Side-chain swaps in a minibinder against an anti-sigma factor

The target was an anti-sigma factor from Actinomycetota, with the sequence: MIGDGEQVRLVMPATPELLRVARLTAAGLASRLGFSFDEVEDVKIAVDELCFALVGTKGREGTLTLVYQLQADSLVIEGTGGFPGQDVRATTGELSTLILSAVVDSHEVTDGDGTVRFKLTKRRSPRP

The starting minibinder had the sequence: QDIDYSKFSPKELLALLAYFRKKENYSEDDVKNVIKIKKALFKKFDYGPGPDEEYAALHAYYEELKQ

Computed backbone of the complex, before any changes:
């Protein structure tokens, strides 16, 4: 039984070739929480945007850690890129920010000391 | 402008995404279209025997075409 505070942790190489795993994990957990098909696809878009912001289009030496936190009616996803010795800046451009604002309820991106992080929250809409 | 992106190849979809990422200003319709393009890409890449390497390589290729 997944209740408040339950989480799933995914650790993988920081390569864009593996981001399908991050997206499908989000899809499976959102589906388990009763998200609609469109809401599942919205979460996948947000994961794609934020993970690319961390790993770049060519990937990085280091790891991407994703923590999927299952709430009663929400999915919270936190990503952390550990890239020691690299000057990594995780910024979302104007288009990425507009996409994220359209598909999730909140998002943030921070960086410092070889670590880059994001957090997103998607709430499930009430069923009609 | 209801474009049906399901009829586009992965290469065409990634080229369109690169085009949108080069724009300086984004209308509400631009954002809606990018979202539709990404949803169409995921249908092609997430559930088939599709190579994640092809998606990443095409994405990197179209990013380098930005001038």
């Amino acid at each position: 039984m997944i209740g408040d505070g339950e989480q799933v942790r995914l650790v993988m190489p920081a390569t864009p070739e593996l981001l399908r795993v991050a997206r499908l994990t989000a899809a499976g957990l959102a589906s388990r929480l009763g998200f609609s098909f469109d809401e599942v696809e919205d979460v996948k878009i947000a994961v794609d945007e934020l993970c690319f912001a961390l790993v770049g289009t060519k990937g990085r030496e280091g790891t991407l850690t994703l923590v999927y936190q299952l709430q009663a009616d929400s999915l919270v996803i936190e990503g952390t890129g550990g890239f020691p010795g690299q000057d990594v800046r995780a910024t979302t451009g104007e288009l990425s920010t507009l996409i994220l604002s359209a598909v999730v309820d909140s998002h943030e991106v921070t960086d410092g000391d070889g670590t880059v992080r994001f957090k997103l929250t998607k709430r499930r809409s009430p069923r009609p | 402008q209801d474009i049906d992106y399901s009829k586009f190849s992965p290469k065409e979809l990634l080229a369109l995404l690169a085009y949108f990422r080069k724009k300086e200003n984004y209308s509400e319709d631009d954002v809606k279209n990018v979202i539709k393009i990404k949803k169409a890409l995921f249908k092609k890449f997430d559930y088939g025997p599709g190579p994640d390497e092809e998606y990443a390589a095409l994405h990197a290729y179209y990013e380098e075409l930005k001038q």

All structures and binding effects described here were computed rather than measured.

The first step combined the binder swaps F20V, F42K, D52I and Y55K, and predicted binding was weaker. On helix 2, K42 kept the phenylalanine's contacts and added a salt bridge to target D48. On helix 3, however, I52 lost target E17 and R20, while K55 lost the tyrosine's hydrogen bond to target D48 and its contact with F52. These losses plausibly outweighed the new charge pair.

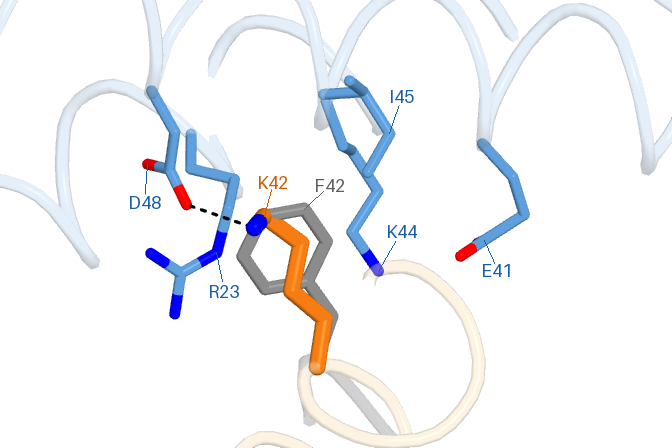
F42K near target R23, K44, I45 and D48, with the old side chain gray, the new one orange and target residues blue. Only one of the repeated predictions is pictured each time, with dashes for its possible hydrogen bonds; the text goes by what most predictions agree on, which may be fewer bonds.

F20Y and F42N, again made on the starting design, left the modelled interaction about the same and were not kept. Position 20, on helix 1, still only grazed target L95. The smaller N42 gave up packing against target K44 and I45 but hydrogen-bonded to D48, which may have compensated.

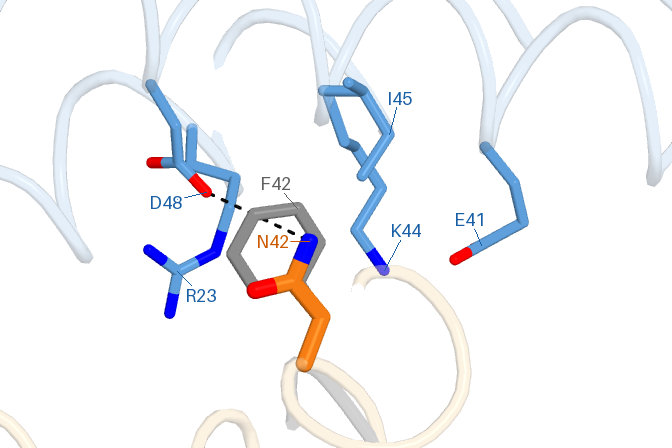
F42N beside target R23, K44, I45 and D48.

With F42R and E53L, the modelled interface deteriorated. R42 formed a salt bridge with target D48 but brought its positive charge close to target R23, a likely source of repulsion. On helix 3, L53 lost the glutamate's contact with target E17, so either swap could have contributed.

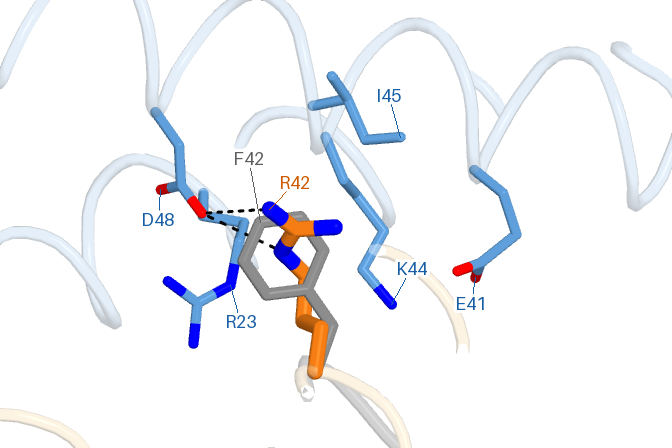
F42R with target R23, K44, I45 and D48.

The next step, R21E, Y26W, F42I and F45Y, was predicted to strengthen binding, and this variant became the incumbent. On helix 1, position 21 traded a salt bridge with target E49 for contact with target L95. In the adjoining loop, W26 offered a larger ring to the same target residues, E94, L95 and L98. I42 lay against target R23, I45 and D48 without adding charge, and Y45 retained a backbone hydrogen bond to target R20. Better nonpolar fit was a possible explanation, but no swap could be credited alone.

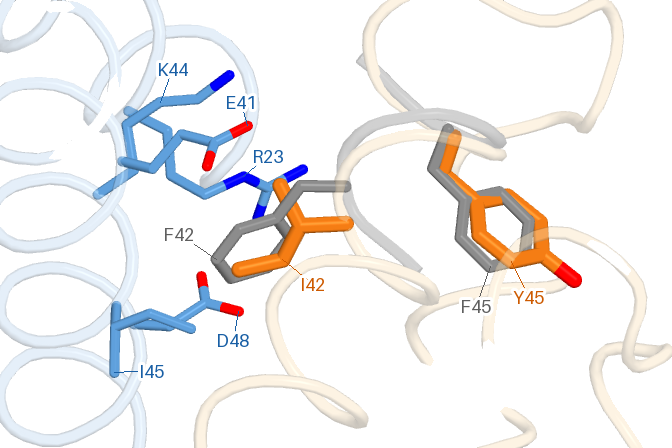
F42I and F45Y with target R23, K44, I45 and D48.

The predicted effect of W26Y, D52A, H59V and A60Y was negative. Y26 reached the same partners as tryptophan, but helix 3 lost contacts: A52 with target E17 and R20, and V59 with target F52 and T57. Y60 found no lasting partner. Shortening side chains on this helix probably contributed, although the smaller loop ring could also have mattered.

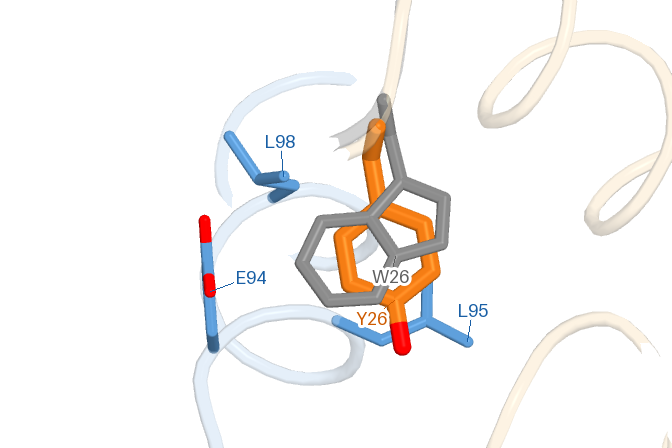
W26Y beside target E94, L95 and L98.

K43F with D52E left predicted binding essentially unchanged, and the incumbent stayed. Position 43, on helix 2, lost only a marginal contact with target E41. The longer E52 still rested against target E17 and R20 without the aspartate's salt bridge, suggesting that the bridge itself was dispensable.

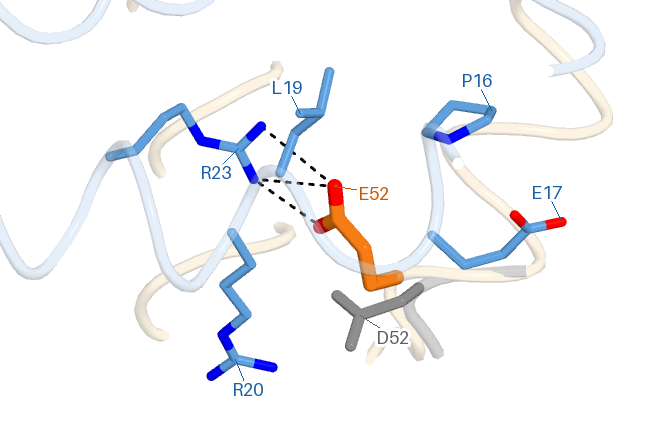
D52E near target E17, R20 and R23.

After D46N and E64R, the modelled interaction got weaker. D46, on helix 2, had formed salt bridges with target R23 and K44, whereas neutral asparagine only brushed them. The binder shifted, and its Y47 lost target L24 and K44. Since position 64 had no stable contact before or after, the missing negative charge at 46 was the likelier cause.

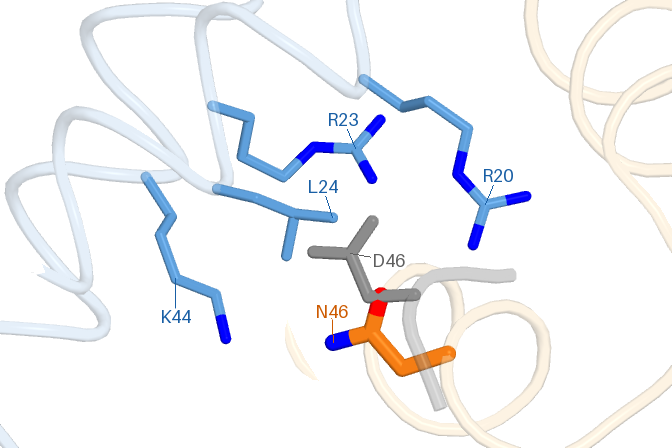
D46N among target R20, R23, L24 and K44.

Together, F20Y, K39Q, Y47A and A60Q had a neutral predicted effect and were set aside. Q39, on helix 2, lost the salt bridge to target D42 but still touched target I45, and A47 lost the tyrosine's contacts with target L24 and K44. Y20 remained peripheral, while Q60 reached target K58. Either the lost interactions were worth little or new ones offset them.

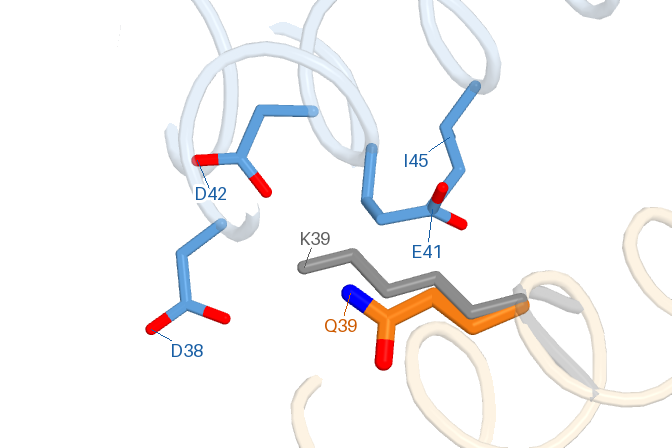
K39Q beside target E41, D42 and I45.

K39A and Y62I improved the modelled interface and were carried forward. A39 gave up the salt bridge to target D42 and only skimmed target E41 and I45, while the binder's neighbouring K38 regained contact with I45. Position 62, on helix 3, had no lasting partner in either form. Removing a long side chain may have let K38 settle, but the contacts did not clearly explain the gain.

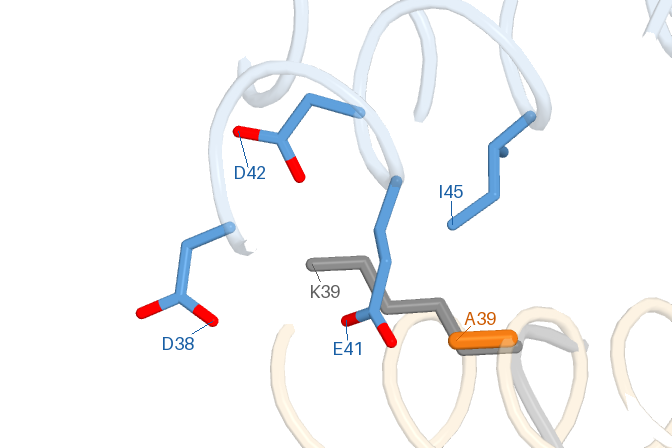
K39A beside target E41, D42 and I45.

A39P and E53P made predicted binding far weaker. The original residues had lain near target E41, I45 and E17, but the variant could not be placed reliably on the target, leaving its contacts unknown. Proline lacks the backbone amide hydrogen that helices use for hydrogen bonding, so disruption of helix 2 or 3 was a reasonable inference.

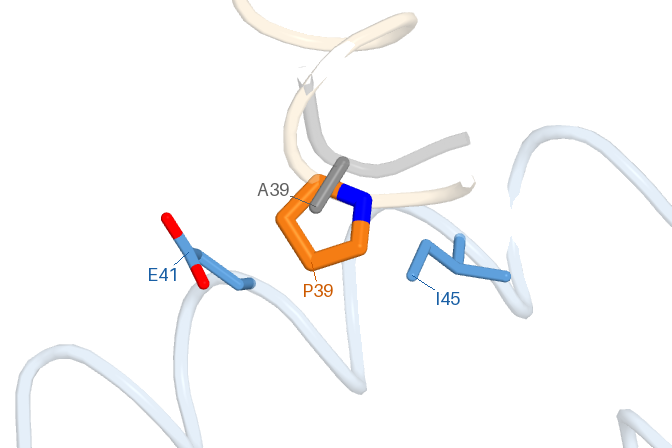
A39P near target E41 and I45, with the variant laid onto the earlier design's pose.

W26H and H59I produced no appreciable change in the modelled interface, and the incumbent was retained. The smaller ring of H26 kept target L95 but lost E94 and L98. I59 lay against target F52 as histidine had, and binder A60 and E63 gained contact with target T57. A loss in the loop may have masked a gain on helix 3.

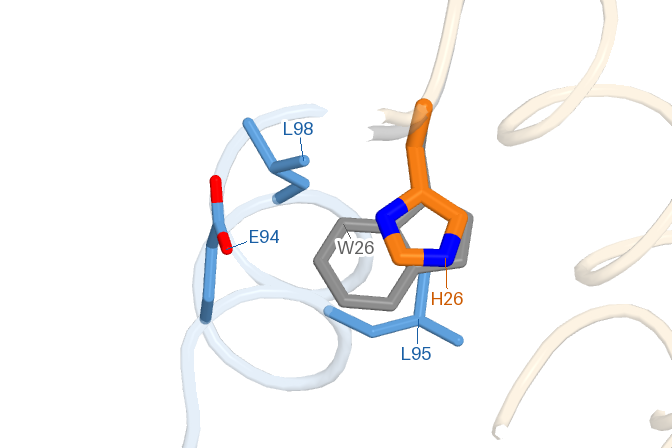
W26H beside target E94, L95 and L98.

When H59I was paired with A56V, predicted binding was stronger, giving a new incumbent. On helix 3, A56 had touched target P16, whereas the bulkier valine also reached target E17 and T57. I59 again met target F52, a suitable partner for a nonpolar side chain. Fuller packing along this helix probably helped, although neither swap was tested alone.

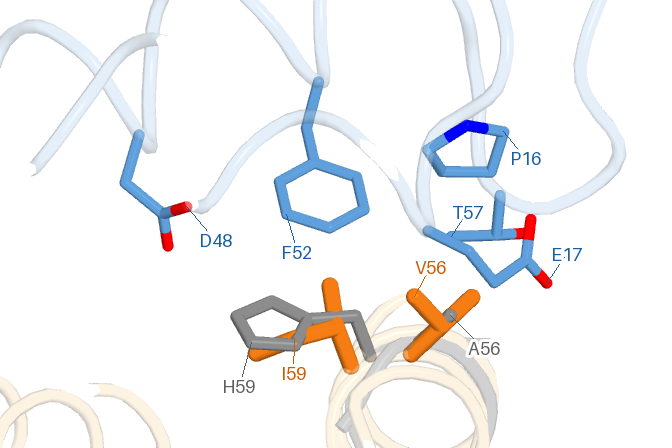
A56V and H59I with target P16, E17, F52 and T57.

D46E and D52Y were predicted to weaken binding. E46 preserved the salt bridges to target R23 and K44. Y52 still lay against target E17 and R20, but exchanged the salt bridge for a hydrogen bond to target R23. Meanwhile, binder K38 and I42 lost target I45, and binder Y45 lost its backbone hydrogen bond to target R20. The larger side chains may have disturbed the seating of helix 2.

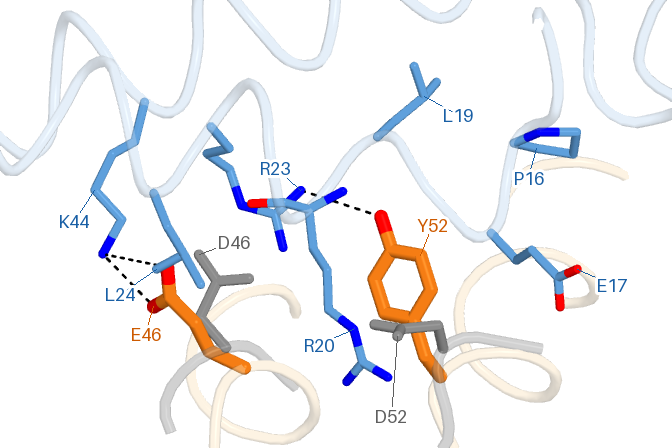
D52Y and D46E with target E17, R20, R23, L24 and K44.

The modelled interface deteriorated sharply with I42L and Y55I. L42 kept the isoleucine's partners, but I55 lost both target D48 and F52, and binder D52 came away from target E17 and R20. The contacts therefore pointed to position 55, where isoleucine could supply neither the tyrosine's reach nor its hydroxyl group.

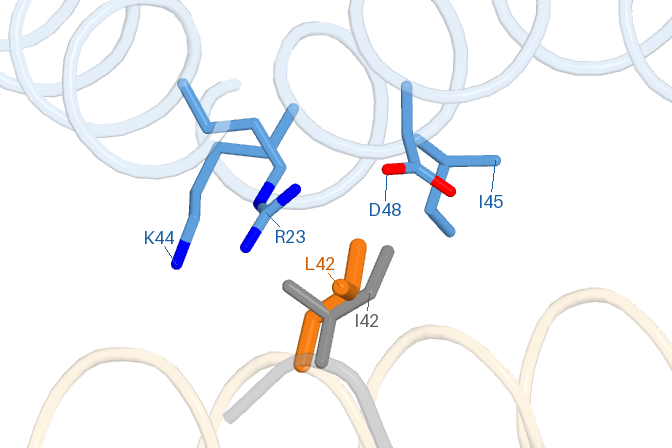
I42L beside target R23, K44, I45 and D48.

F20R, E21R, Y55W and I59V had a strongly negative predicted effect. R21 restored the salt bridge to target E49, while R20 of the binder found no partner. W55 lost the hydrogen bond to target D48 and scarcely reached target F52, which the shorter V59 no longer touched. An aromatic ring alone seemed insufficient at 55, though the other swaps confounded the comparison.

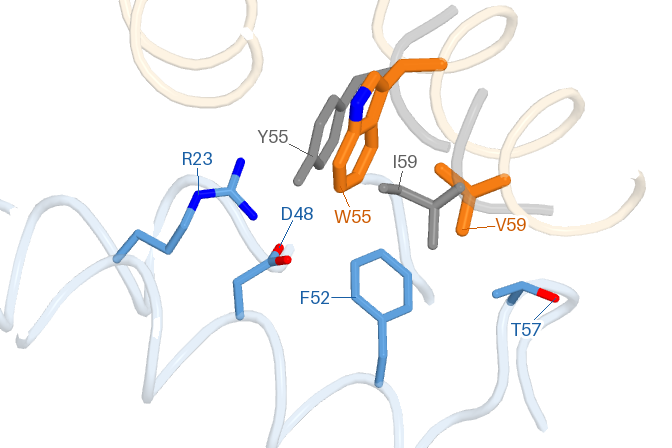
Y55W and I59V with target R23, D48, F52 and T57.

With E21K, A39V, D52E and V56P, the modelled interaction got much weaker. K21 remained marginal and V39 added contact with target I45, but E52 lost target E17 and R20, and P56 lost target P16, E17 and T57. Because D52E had been tolerated earlier, distortion of helix 3 by proline was the more probable cause.

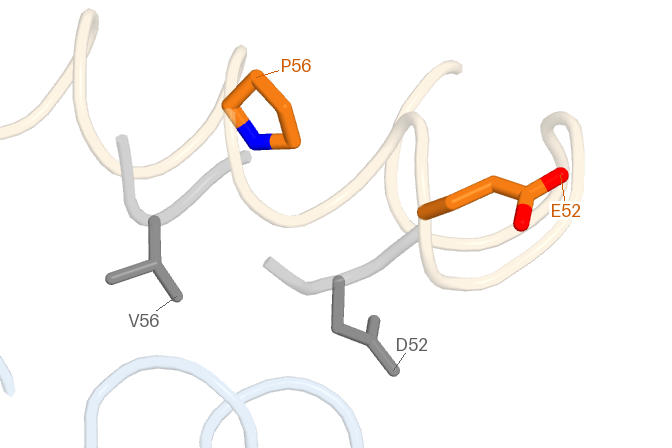
V56P and D52E, with the old binder laid onto the new pose and no target residue close enough to be drawn.

Predicted binding was far weaker after K38M and Y55E. K38 had lain across target I45 and I99 while forming a salt bridge with E49. In the shifted complex, M38 only grazed target V21. E55 lost target D48 and F52, and its negative charge may have been repelled by D48. The costs of the two swaps could not be separated.

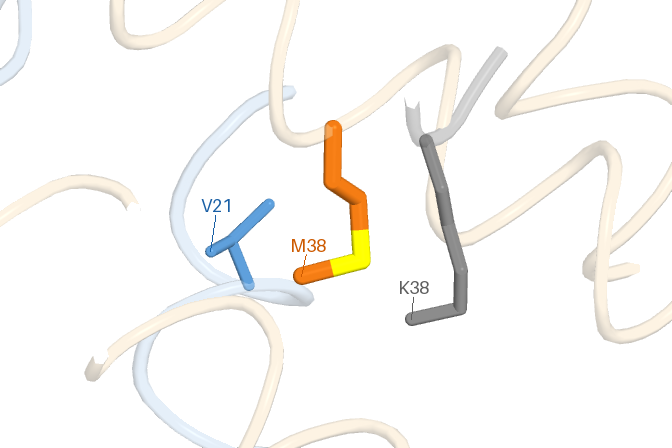
K38M near target V21, with the old binder laid onto the new pose.

E21V and E63G left the modelled interaction much as it was and were not adopted. V21 made firmer contact with target L95, and G63, on helix 3, lost a faint contact with target T57. Both positions appeared to be peripheral.

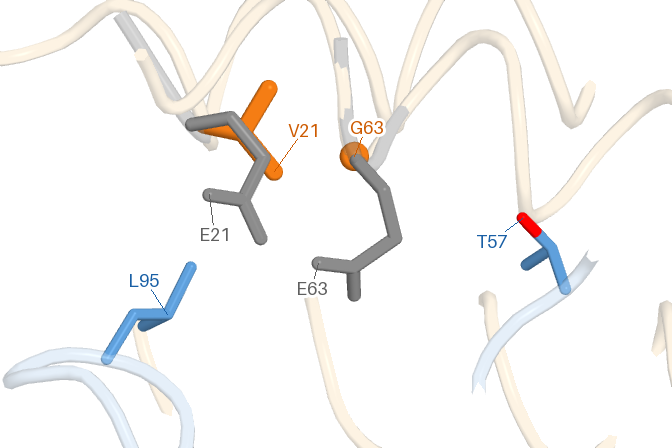
E21V and E63G with target T57 and L95.

The best design overall was the incumbent carrying R21E, Y26W, K39A, F42I, F45Y, A56V, H59I and Y62I. Its interface was modelled with confidence, and its predicted binding was far stronger than that of the starting design. Its sequence was: QDIDYSKFSPKELLALLAYFEKKENWSEDDVKNVIKIKAALIKKYDYGPGPDEEYVALIAYIEELKQ

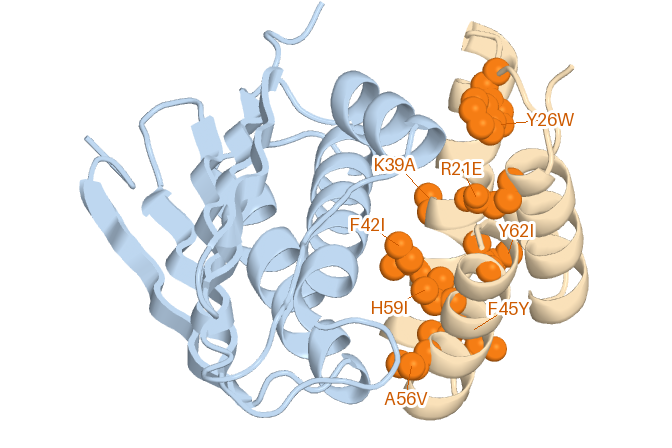
The whole final complex, with the target pale blue, the binder pale orange and side chains that differ from the start as orange spheres.

The predictions favored a binder that combined nonpolar packing with a few well-placed polar groups, although the grouped swaps left each preference an inference. Binder W26, V31, V34 and I35 covered the largely hydrophobic patch formed by target I45, L95, L98, I99 and V103. Along helix 2, the favored residues were lysine at 38 for target E49, a small alanine at 39, an uncharged residue such as isoleucine at 42, and aspartate at 46 for target R23 and K44. Along helix 3, they were an acidic residue at 52 near target R20, tyrosine at 55 for target D48 and F52, and branched nonpolar residues, valine at 56 and isoleucine at 59, against target P16 and F52. The predictions disfavored designs that put proline in these helices, placed a positive charge at 42, removed the charge at 38, 46 or 52, or replaced Y55.